# How a nanobody meets a lysine set among greasy helices: a CDR-by-CDR walkthrough

The residue to watch at this site is a lysine. It sits on a helix among leucines, phenylalanines, glycine and alanine, so a binder here has to cover a mostly hydrophobic surface and also deal with a positive charge. The target is a transmembrane protein from Candidatus Magnetomorum sp. HK-1 (the sequence may be one domain of it), and the binder is a nanobody. Everything said about binding below, structures and outcomes alike, comes from computation and not from experiment.

Target sequence: MFSNRLYKILLFLIICLPAHALAQDRAQLMKAGFIAKFVQFTTWPAELSNQSDEFLITVIGKGSIHGVFEKLFKNKKFKDSPIKVKHISKVDDINNPNILFITRDMSSELNNIFEKIRNKSIMTVSDTDGFCKKGVLINFYITDKGTLHFELNSTVIKQTPLKINLLLLEIARVIH

Starting nanobody: EVQLVESGGGLVQAGGSLRLSCVASGITLKNSFLAWYRQPPGNERDWVATIIFDLTYYADSVKGRFTVSRDNAKNTLYLQMNSLEPEDTATYYCWDMWRNIWGQGTLVTVSS

A model of the two together, with the target as the first chain:
């Protein structure tokens, strides 16, 4: 009696979890792939960047995208440095990463984030409508064909110490 | 000019196999992030498979039957499709994720 009821609950969870997890992983996997390309087109000036032996990607806010980054970038390098992924929830915990991924729930903290990282060589990335207009450098969006692409804030490009290859501007949707 | 050109589509009986090709010109597919999508008649485009670095990922509906691969020497992306079903009938598209560039598509029809 006890085992039969528990078995049906476990079987239901098993059937549902793989399909849902794969769809979520696919979307976030594509974002990780784009991030690898953004790094290829960007130079972090040494005197203004993290002096660590690691390339640091920090995710601030809620969600699971940091787990996808950890899996995909395991044993890989950006700029000849091993990749480290950190997950934080507080603006004060931002500690000079190379990339800061800002999740949707951080919308009210954007100005505090920008003040914390002012004049630092940090690539800001998000996946939330409107964040690029608010000052995030790169934001993922869904095209009219239902596929993932990205937009760039041209004002932030002029303000950042990062050296961004102009080819990135030719591919992006540009926000002014 | 950058182009992606799909080929290898056609009519095949259920249980059969096809291999689709996507040849790139104007870009190098080595290090590109590439995907296959399909559009069944009268429906939206659906994701089929993705290749990123050395990793491959598949939609549940094609897992175990389809294999995506890349031949860097031929600058070509492949989709090997085995155990085809009538539900696999669609126009198949190659997509370069980075440049947001699509091929023209190649039609696959699976008859019962």
């Amino acid at each position: 009696m006890f085992s039969n009821r528990l078995y049906k609950i476990l079987l239901f969870l098993i059937i549902c979890l793989p399909a849902h997890a794969l769809a979520q992983d696919r979307a976030q996997l594509m974002k990780a792939g784009f991030i690898a390309k953004f790094v290829q087109f960007t130079t972090w000036p040494a005197e203004l960047s993290n002096q660590s032996d690691e390339f640091l990607i920090t995710v601030i806010g809620k969600g699971s995208i940091h787990g996808v980054f950890e899996k995909l970038f395991k044993n890989k390098k950006f700029k000849d440095s091993p990749i480290k992924v950190k997950h934080i929830s507080k603006v004060d915990d931002i500690n000079n990463p190379n990339i800061l991924f800002i999740t949707r729930d951080m919308s009210s903290e954007l100005n505090n984030i920008f003040e914390k990282i002012r004049n630092k060589s940090i690539m800001t990335v998000s996946d939330t409508d409107g964040f690029c207009k608010k000052g995030v450098l790169i934001n993922f969006y869904i095209t009219d064909k239902g596929t993932l692409h990205f937009e760039l804030n041209s004002t932030v490009i002029k303000q950042t110490p990062l050296k961004i290859n102009l080819l990135l501007l030719e591919i992006a949707r540009v926000i002014h | 000019e950058v182009q992606l050109v799909e080929s290898g589509g056609g009519l095949v009986q259920a249980g059969g196999s096809l291999r689709l090709s996507c040849v790139a010109s104007g870009i190098t597919l080595k290090n590109s992030f590439l995907a296959w999508y399909r559009q069944p008649p009268g429906n939206e485009r659906d994701w089929v498979a993705t290749i990123i670095f050395d990793l491959t990922y598949y939609a549940d509906s094609v897992k175990g039957r389809f294999t995506v691969s890349r031949d860097n020497a031929k600058n070509t992306l492949y989709l090997q499709m085995n155990s085809l079903e009538p539900e696999d009938t669609a126009t198949y598209y190659c997509w370069d994720m980075w440049r947001n560039i699509w091929g023209q598509g190649t039609l696959v029809t699976v008859s019962s």

Residues are numbered sequentially along each chain, so antibody numbering schemes don't apply. The lysine is the target's K37. In the starting model, the binder's N31 (CDR1) makes a backbone hydrogen bond to it, and F33 (CDR1) and W98 (CDR3) both pack against it. W98 also reaches the target's F34, F38, F41, F150, L168 and I171. M97 covers the target's M30 and F34, while I52, F53 and L55 in CDR2 lie over L29, G33, A36 and L72.

## The CDR1 edge and the tip of CDR3

The first design carries two mutations, N to S at position 31 in CDR1 and Y to F at position 57 at the end of CDR2. It ranks level with the starting design, which stays the running best. S31 keeps the backbone hydrogen bond to the target's K37, and F57 still packs on the target's L29 as Y57 did. The likely reason is that neither change disturbs what these positions do: the backbone bond doesn't depend on the asparagine side chain, and the ring at 57 remains without its hydroxyl.

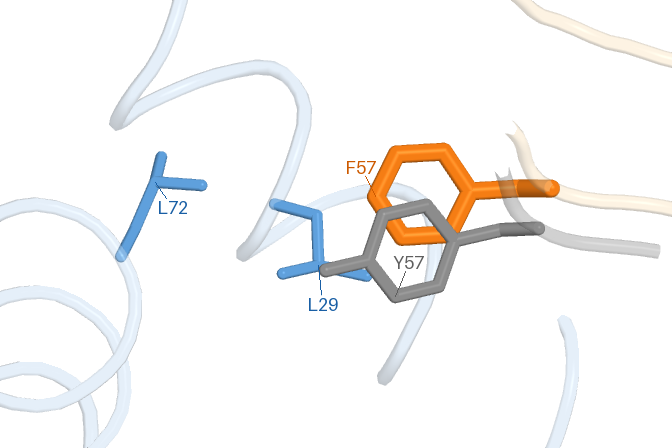
Close-up of Y57F, with the old side chain in gray, the new one in orange and the target's L29 and L72 in blue. These views use one predicted model apiece and draw its polar contacts as dashes; a bond that most other predictions lack is treated as absent in the text.

Next comes M to L at position 97, in CDR3. This design ranks worse, and the running best is unchanged. M97 packs on the target's M30 and F34, but the leucine version gives no pose that can be trusted, so its contacts can't be read. Both side chains are hydrophobic, so polarity isn't the issue; the difference in shape and flexibility may be.

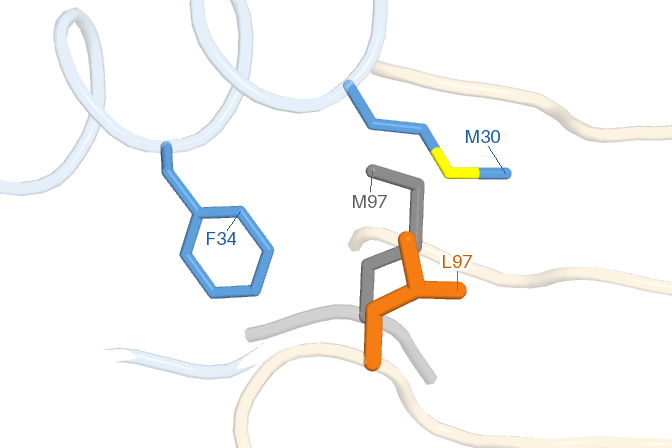
Close-up of M97L beside the target's M30 and F34.

The third design pairs N to T at position 31 with R to S at position 99 in CDR3. The calculation disfavors it, and it is set aside. Beforehand, N31 holds its backbone hydrogen bond to the target's K37, and R99 only grazes H149 and I171. The model doesn't settle on a reliable placement for the pair, so the contacts don't explain the result, and nothing here separates one mutation from the other.

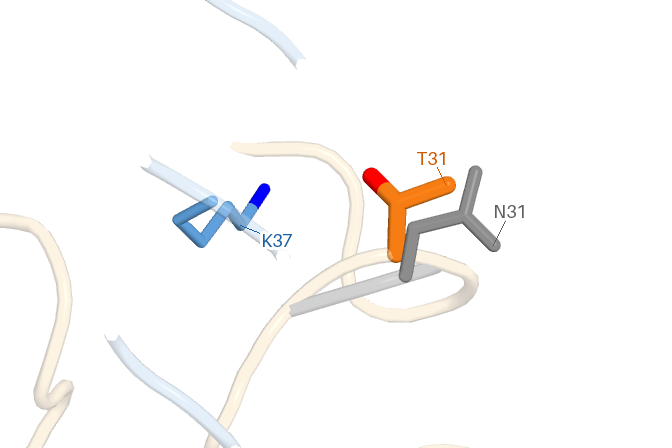
Close-up of N31T laid onto the earlier design's pose, with the target's K37.

## The lysine and the aromatic pocket

This design combines S to E at position 32 in CDR1 with W to F at position 98 in CDR3. It is predicted to bind more tightly than the starting design and becomes the running best. S32 makes only slight contact with the target's K37, whereas E32 forms a salt bridge with it. F98 keeps the whole set of neighbors that W98 had, from F34 and K37 to L168 and I171. N31's backbone hydrogen bond to K37 disappears. Pairing opposite charges probably helps, but the two mutations arrive together, so the gain can't yet be assigned to either.

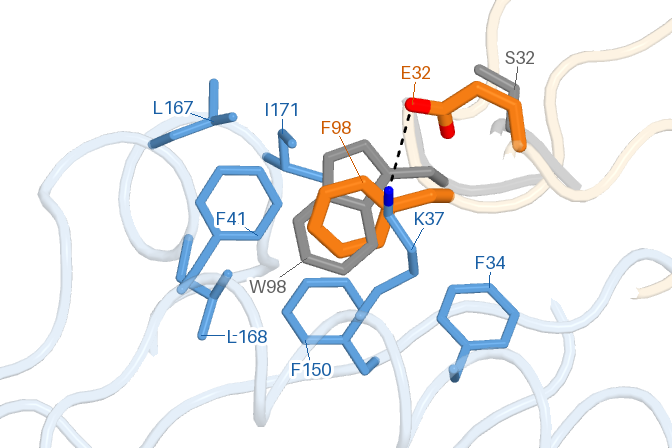
Close-up of W98F and S32E with the target's F34, K37, F41, F150, L167, L168 and I171.

From there, E to R at position 32 tests the opposite charge at the same spot. It is inferior by the score, and E32 stays. The salt bridge to the target's K37 is gone, and R32 finds no lasting partner on the target. The binder's R99 does pick up packing on L167, which evidently doesn't make up for it. The simplest inference is that arginine and lysine, both positive, repel each other.

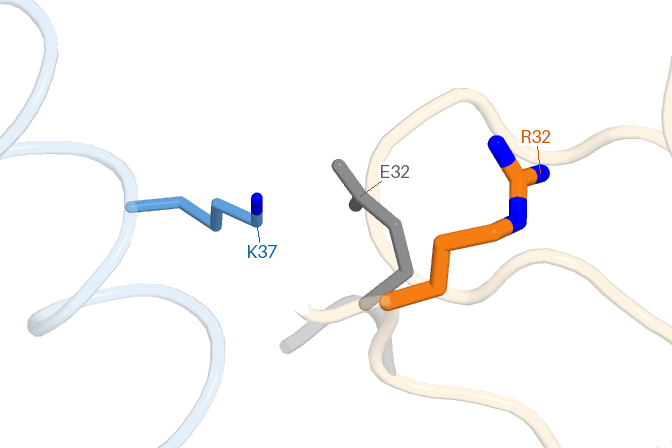
Close-up of E32R with the target's K37.

The following design makes a single mutation, F to Y at position 98. It ranks far worse than the running best and is dropped. F98 sits among the target's F34, F38, F41, F150, L168 and I171, with K37 alongside. With tyrosine, the model no longer offers a dependable pose. Tyrosine is phenylalanine plus a hydroxyl, so a reasonable inference is that this greasy pocket has no good place for the added polar group.

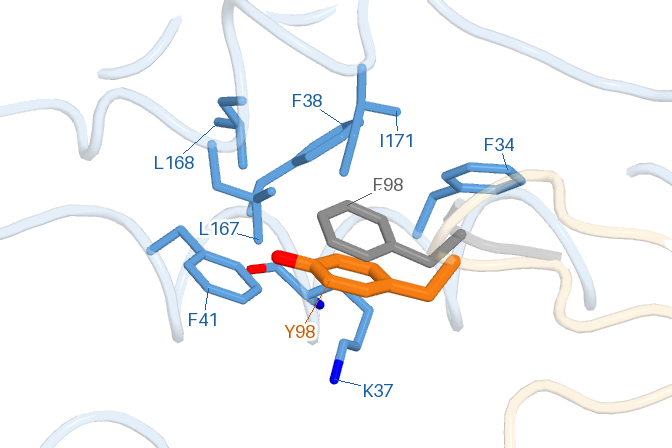
Close-up of F98Y laid onto the earlier design's pose, with the target's F34, K37, F38, F41, L167, L168 and I171.

## CDR2 and its neighbors

Attention moves to CDR2, with F to T at position 53 and L to I at position 55. Together they are predicted to destabilize the complex relative to the running best, which stands. F53 packs on the target's L72, F73 and K76; T53 is left just brushing L72. I55 goes the other way, packing on L72 where L55 had touched it only lightly. The small, partly polar threonine probably covers too little of this surface, though the paired change at 55 leaves some doubt.

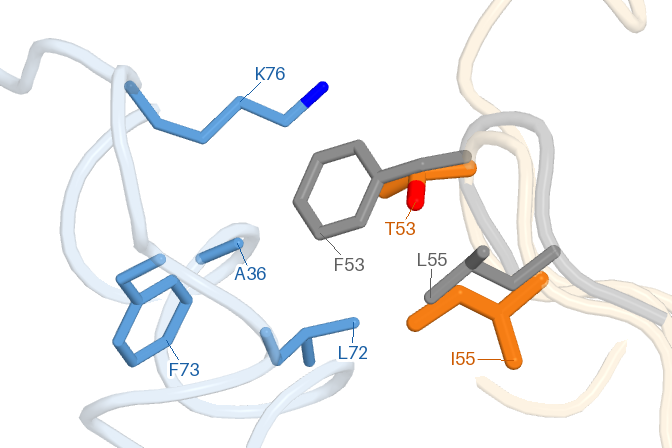
Close-up of F53T and L55I with the target's A36, L72, F73 and K76.

Position 53 then goes from F to W, alone. This design is favored by the calculation and becomes the running best. W53 keeps the packing on the target's L72, F73 and K76 and adds A36. Because this is the only mutation, the predicted gain belongs to it, and the larger aromatic surface is the likely cause.

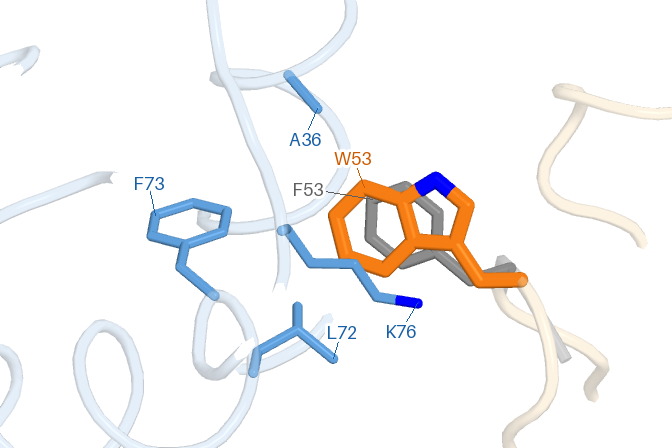
Close-up of F53W with the target's A36, L72, F73 and K76.

Back in CDR3, F to W at position 98 restores the starting residue in the improved background. The design is predicted to bind much more weakly than the running best, so F98 remains. The listed contacts are the same for both side chains: the target's F34, K37, F38, F41, F150, L168 and I171. They therefore don't explain the drop. Tryptophan is bulkier, and a strained fit is possible, but that is a guess.

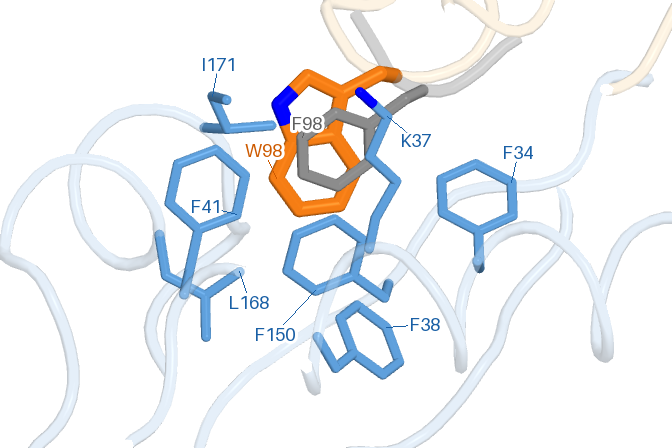
Close-up of F98W with the target's F34, K37, F38, F41, F150, L168 and I171.

In the next design, L to A at position 55 trims a CDR2 side chain. It ranks better than the running best and replaces it. Neither L55 nor A55 does more than skim the target's L72, so little direct contact is at stake. The visible change is elsewhere: the binder's F33 shifts from the target's G33 toward L29 and M30. Perhaps the smaller side chain lets the loops settle differently, but the contacts don't prove it.

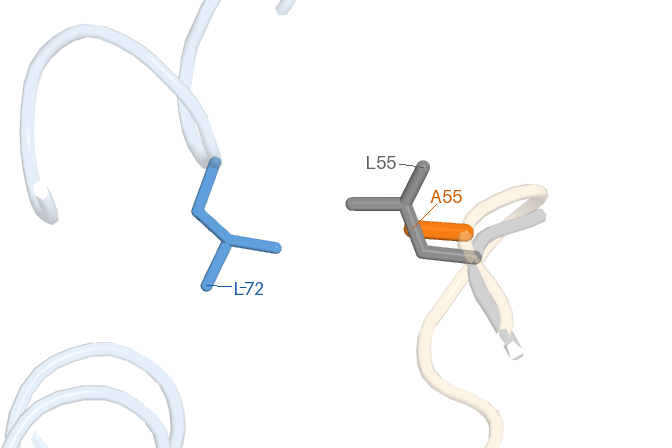
Close-up of L55A with the target's L72.

One position earlier, D to Y at position 54 swaps an acid for an aromatic. The calculation strongly disfavors it, and D54 is kept. D54 forms a salt bridge with the target's K76, while Y54 hardly meets that lysine. The binder's F33 also slides off the target's L29 and M30 and back over G33, A36 and K37. Losing the negative charge opposite K76 is the most straightforward explanation.

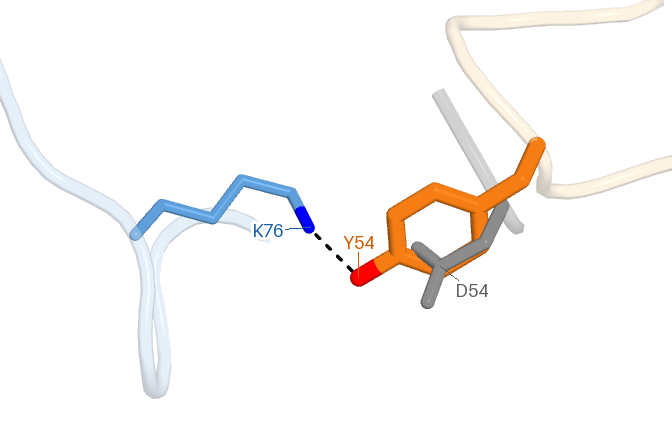
Close-up of D54Y with the target's K76.

Two mutations follow together: W to V at position 53 and F to Y at position 98. This design is far inferior by the score, and the running best holds. W53 had covered the target's A36, L72, F73 and K76, and F98 had packed on F34, K37, F41, L168 and I171. Neither replacement has a placement the model stands behind. The tyrosine had already done very badly alone at 98, so how much the smaller valine adds to the loss can't be told.

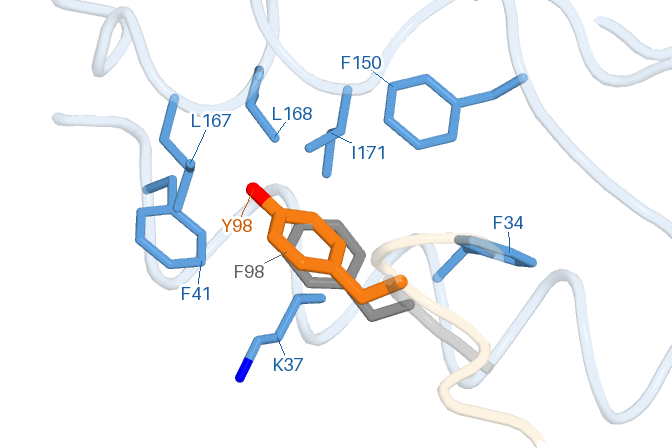
Close-up of F98Y with the target's F34, K37, F41, F150, L167, L168 and I171.

## The center of the binding surface

Position 33 in CDR1 lies near the middle of the contact, and here it changes from F to W. The design ranks far worse than the running best and goes no further. F33 packs on the target's L29 and M30; W33 keeps L29 but trades M30 for G33. Around it, the binder's I52 comes off L72 and D54 loses its salt bridge with K76. The inference is that the larger ring system is too big here and pushes CDR2 out of place.

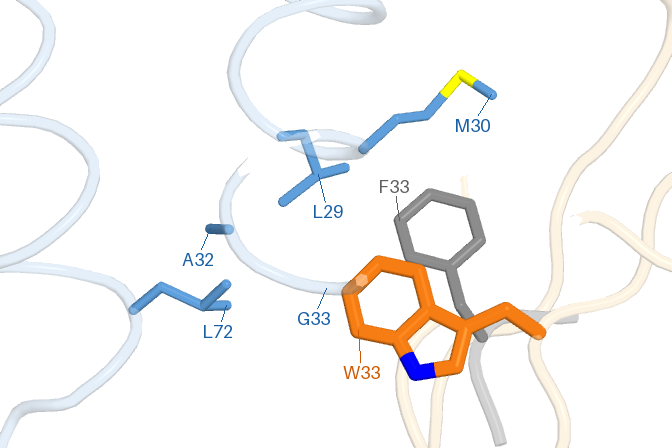
Close-up of F33W with the target's L29, M30, A32, G33 and L72.

M to L at position 97 now returns in the improved background. Again it is predicted to bind more weakly than the running best, and M97 stays. This time the pose is readable: L97 still packs on the target's M30 and F34 but gives up G33. The binder's F33 moves as well, from L29 and M30 to the target's G33 and K37. Methionine's longer, more flexible chain seems to suit this spot better than leucine's branched one.

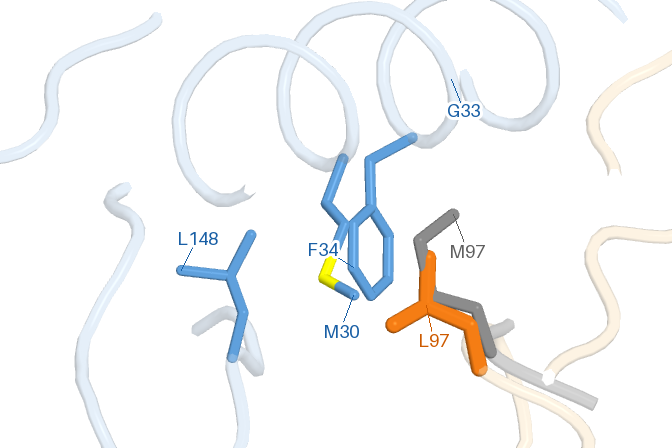
Close-up of M97L with the target's M30, G33, F34 and L148.

At position 33, F to I replaces the ring with a branched aliphatic chain. The complex ranks worse, and F33 is retained. I33 packs on the target's G33 and F34 in place of L29 and M30, and the neighboring M97 loses its contact with G33. Isoleucine is hydrophobic too, so greasiness alone doesn't appear to be enough; the flat aromatic ring probably matters.

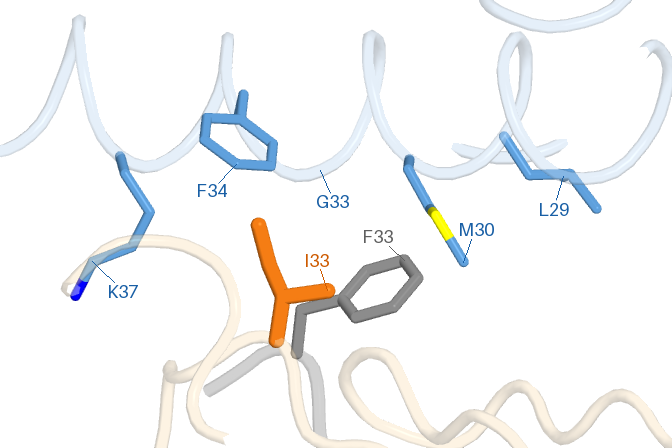
Close-up of F33I with the target's L29, M30, G33, F34 and K37.

In CDR2, I to R at position 52 puts a charge where a hydrophobic side chain had been. This is predicted to destabilize the complex badly, and the running best is untouched. I52 packs on the target's L72, while R52 has no pose worth interpreting. Burying a positive charge against leucine is costly, which likely accounts for the result.

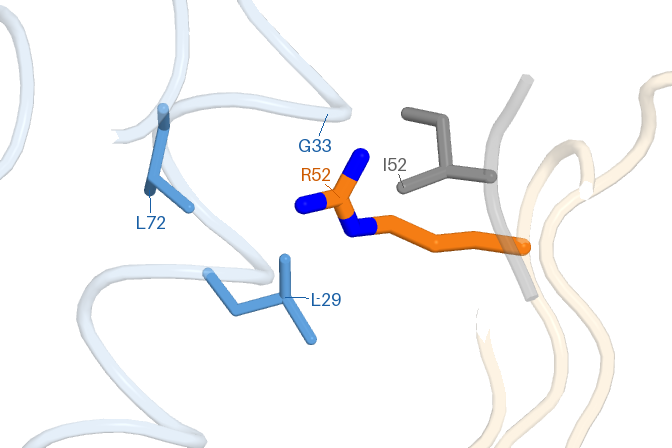
Close-up of I52R with the target's L29, G33 and L72.

Then position 33 changes from F to Y. The design is superior by the score and becomes the running best. Y33 packs on the target's L29 and M30 just as F33 did, so the ring's role is preserved. Nearby, E32 now packs on K37 in addition to its salt bridge, and R99 packs on L167. The added hydroxyl is evidently tolerated, perhaps because this spot is less enclosed than the one at 98, though no hydrogen bond is seen to account for the gain.

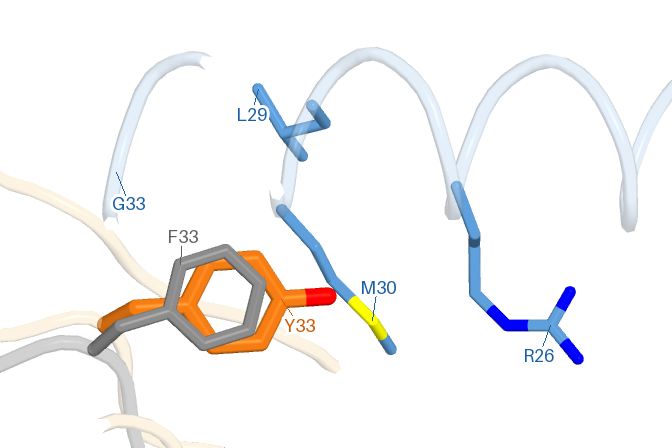
Close-up of F33Y with the target's R26, L29, M30 and G33.

That design is the overall best. It differs from the starting nanobody by S32E, F33Y, F53W, L55A and W98F, ranks far better, and has a confident predicted interface.

Best design: EVQLVESGGGLVQAGGSLRLSCVASGITLKNEYLAWYRQPPGNERDWVATIIWDATYYADSVKGRFTVSRDNAKNTLYLQMNSLEPEDTATYYCWDMFRNIWGQGTLVTVSS

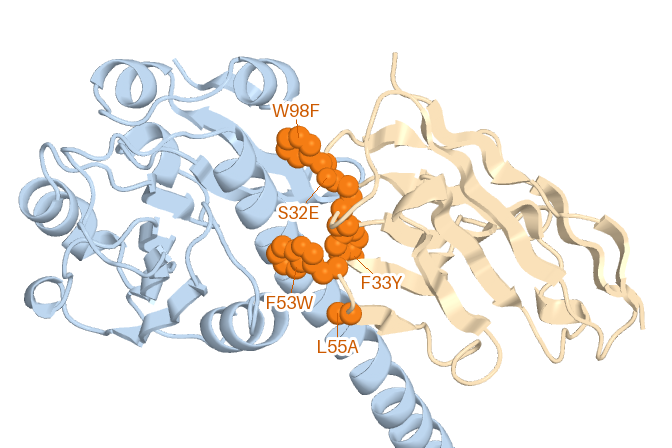
The whole complex, with the target in pale blue, the binder in pale orange and the side chains that differ from the start as orange spheres.

## What this target wants from a binder

The predictions favor a greasy, aromatic core with acids placed at its lysines. At position 98, phenylalanine suits the pocket formed by the target's F34, K37, F41, F150, L168 and I171; tryptophan and tyrosine both rank far below it. At position 33, a single aromatic ring over L29 and M30 is preferred, tyrosine above phenylalanine, with isoleucine and tryptophan disfavored.

In CDR2, tryptophan at 53 gives the broadest cover of A36, L72, F73 and K76. Threonine and valine fare poorly there, but each was tried alongside another mutation. Position 52 should stay hydrophobic against L72, and arginine is a poor choice. At 55, small alanine is favored over leucine, for reasons the contacts leave open. Methionine at 97 beats leucine in both backgrounds.

For charge, the predictions support glutamate at 32 facing K37 and aspartate at 54 facing K76. Arginine at 32 ranks worse, as does tyrosine at 54, by a wide margin. The periphery looks more forgiving: serine at 31 and phenylalanine at 57 together change nothing, while threonine at 31 with serine at 99 ranks worse for reasons that remain unclear.

In short, the calculations favor filling the hydrophobic surface with side chains of the right size, answering each lysine with an acid, and keeping positive charge away from K37 and L72.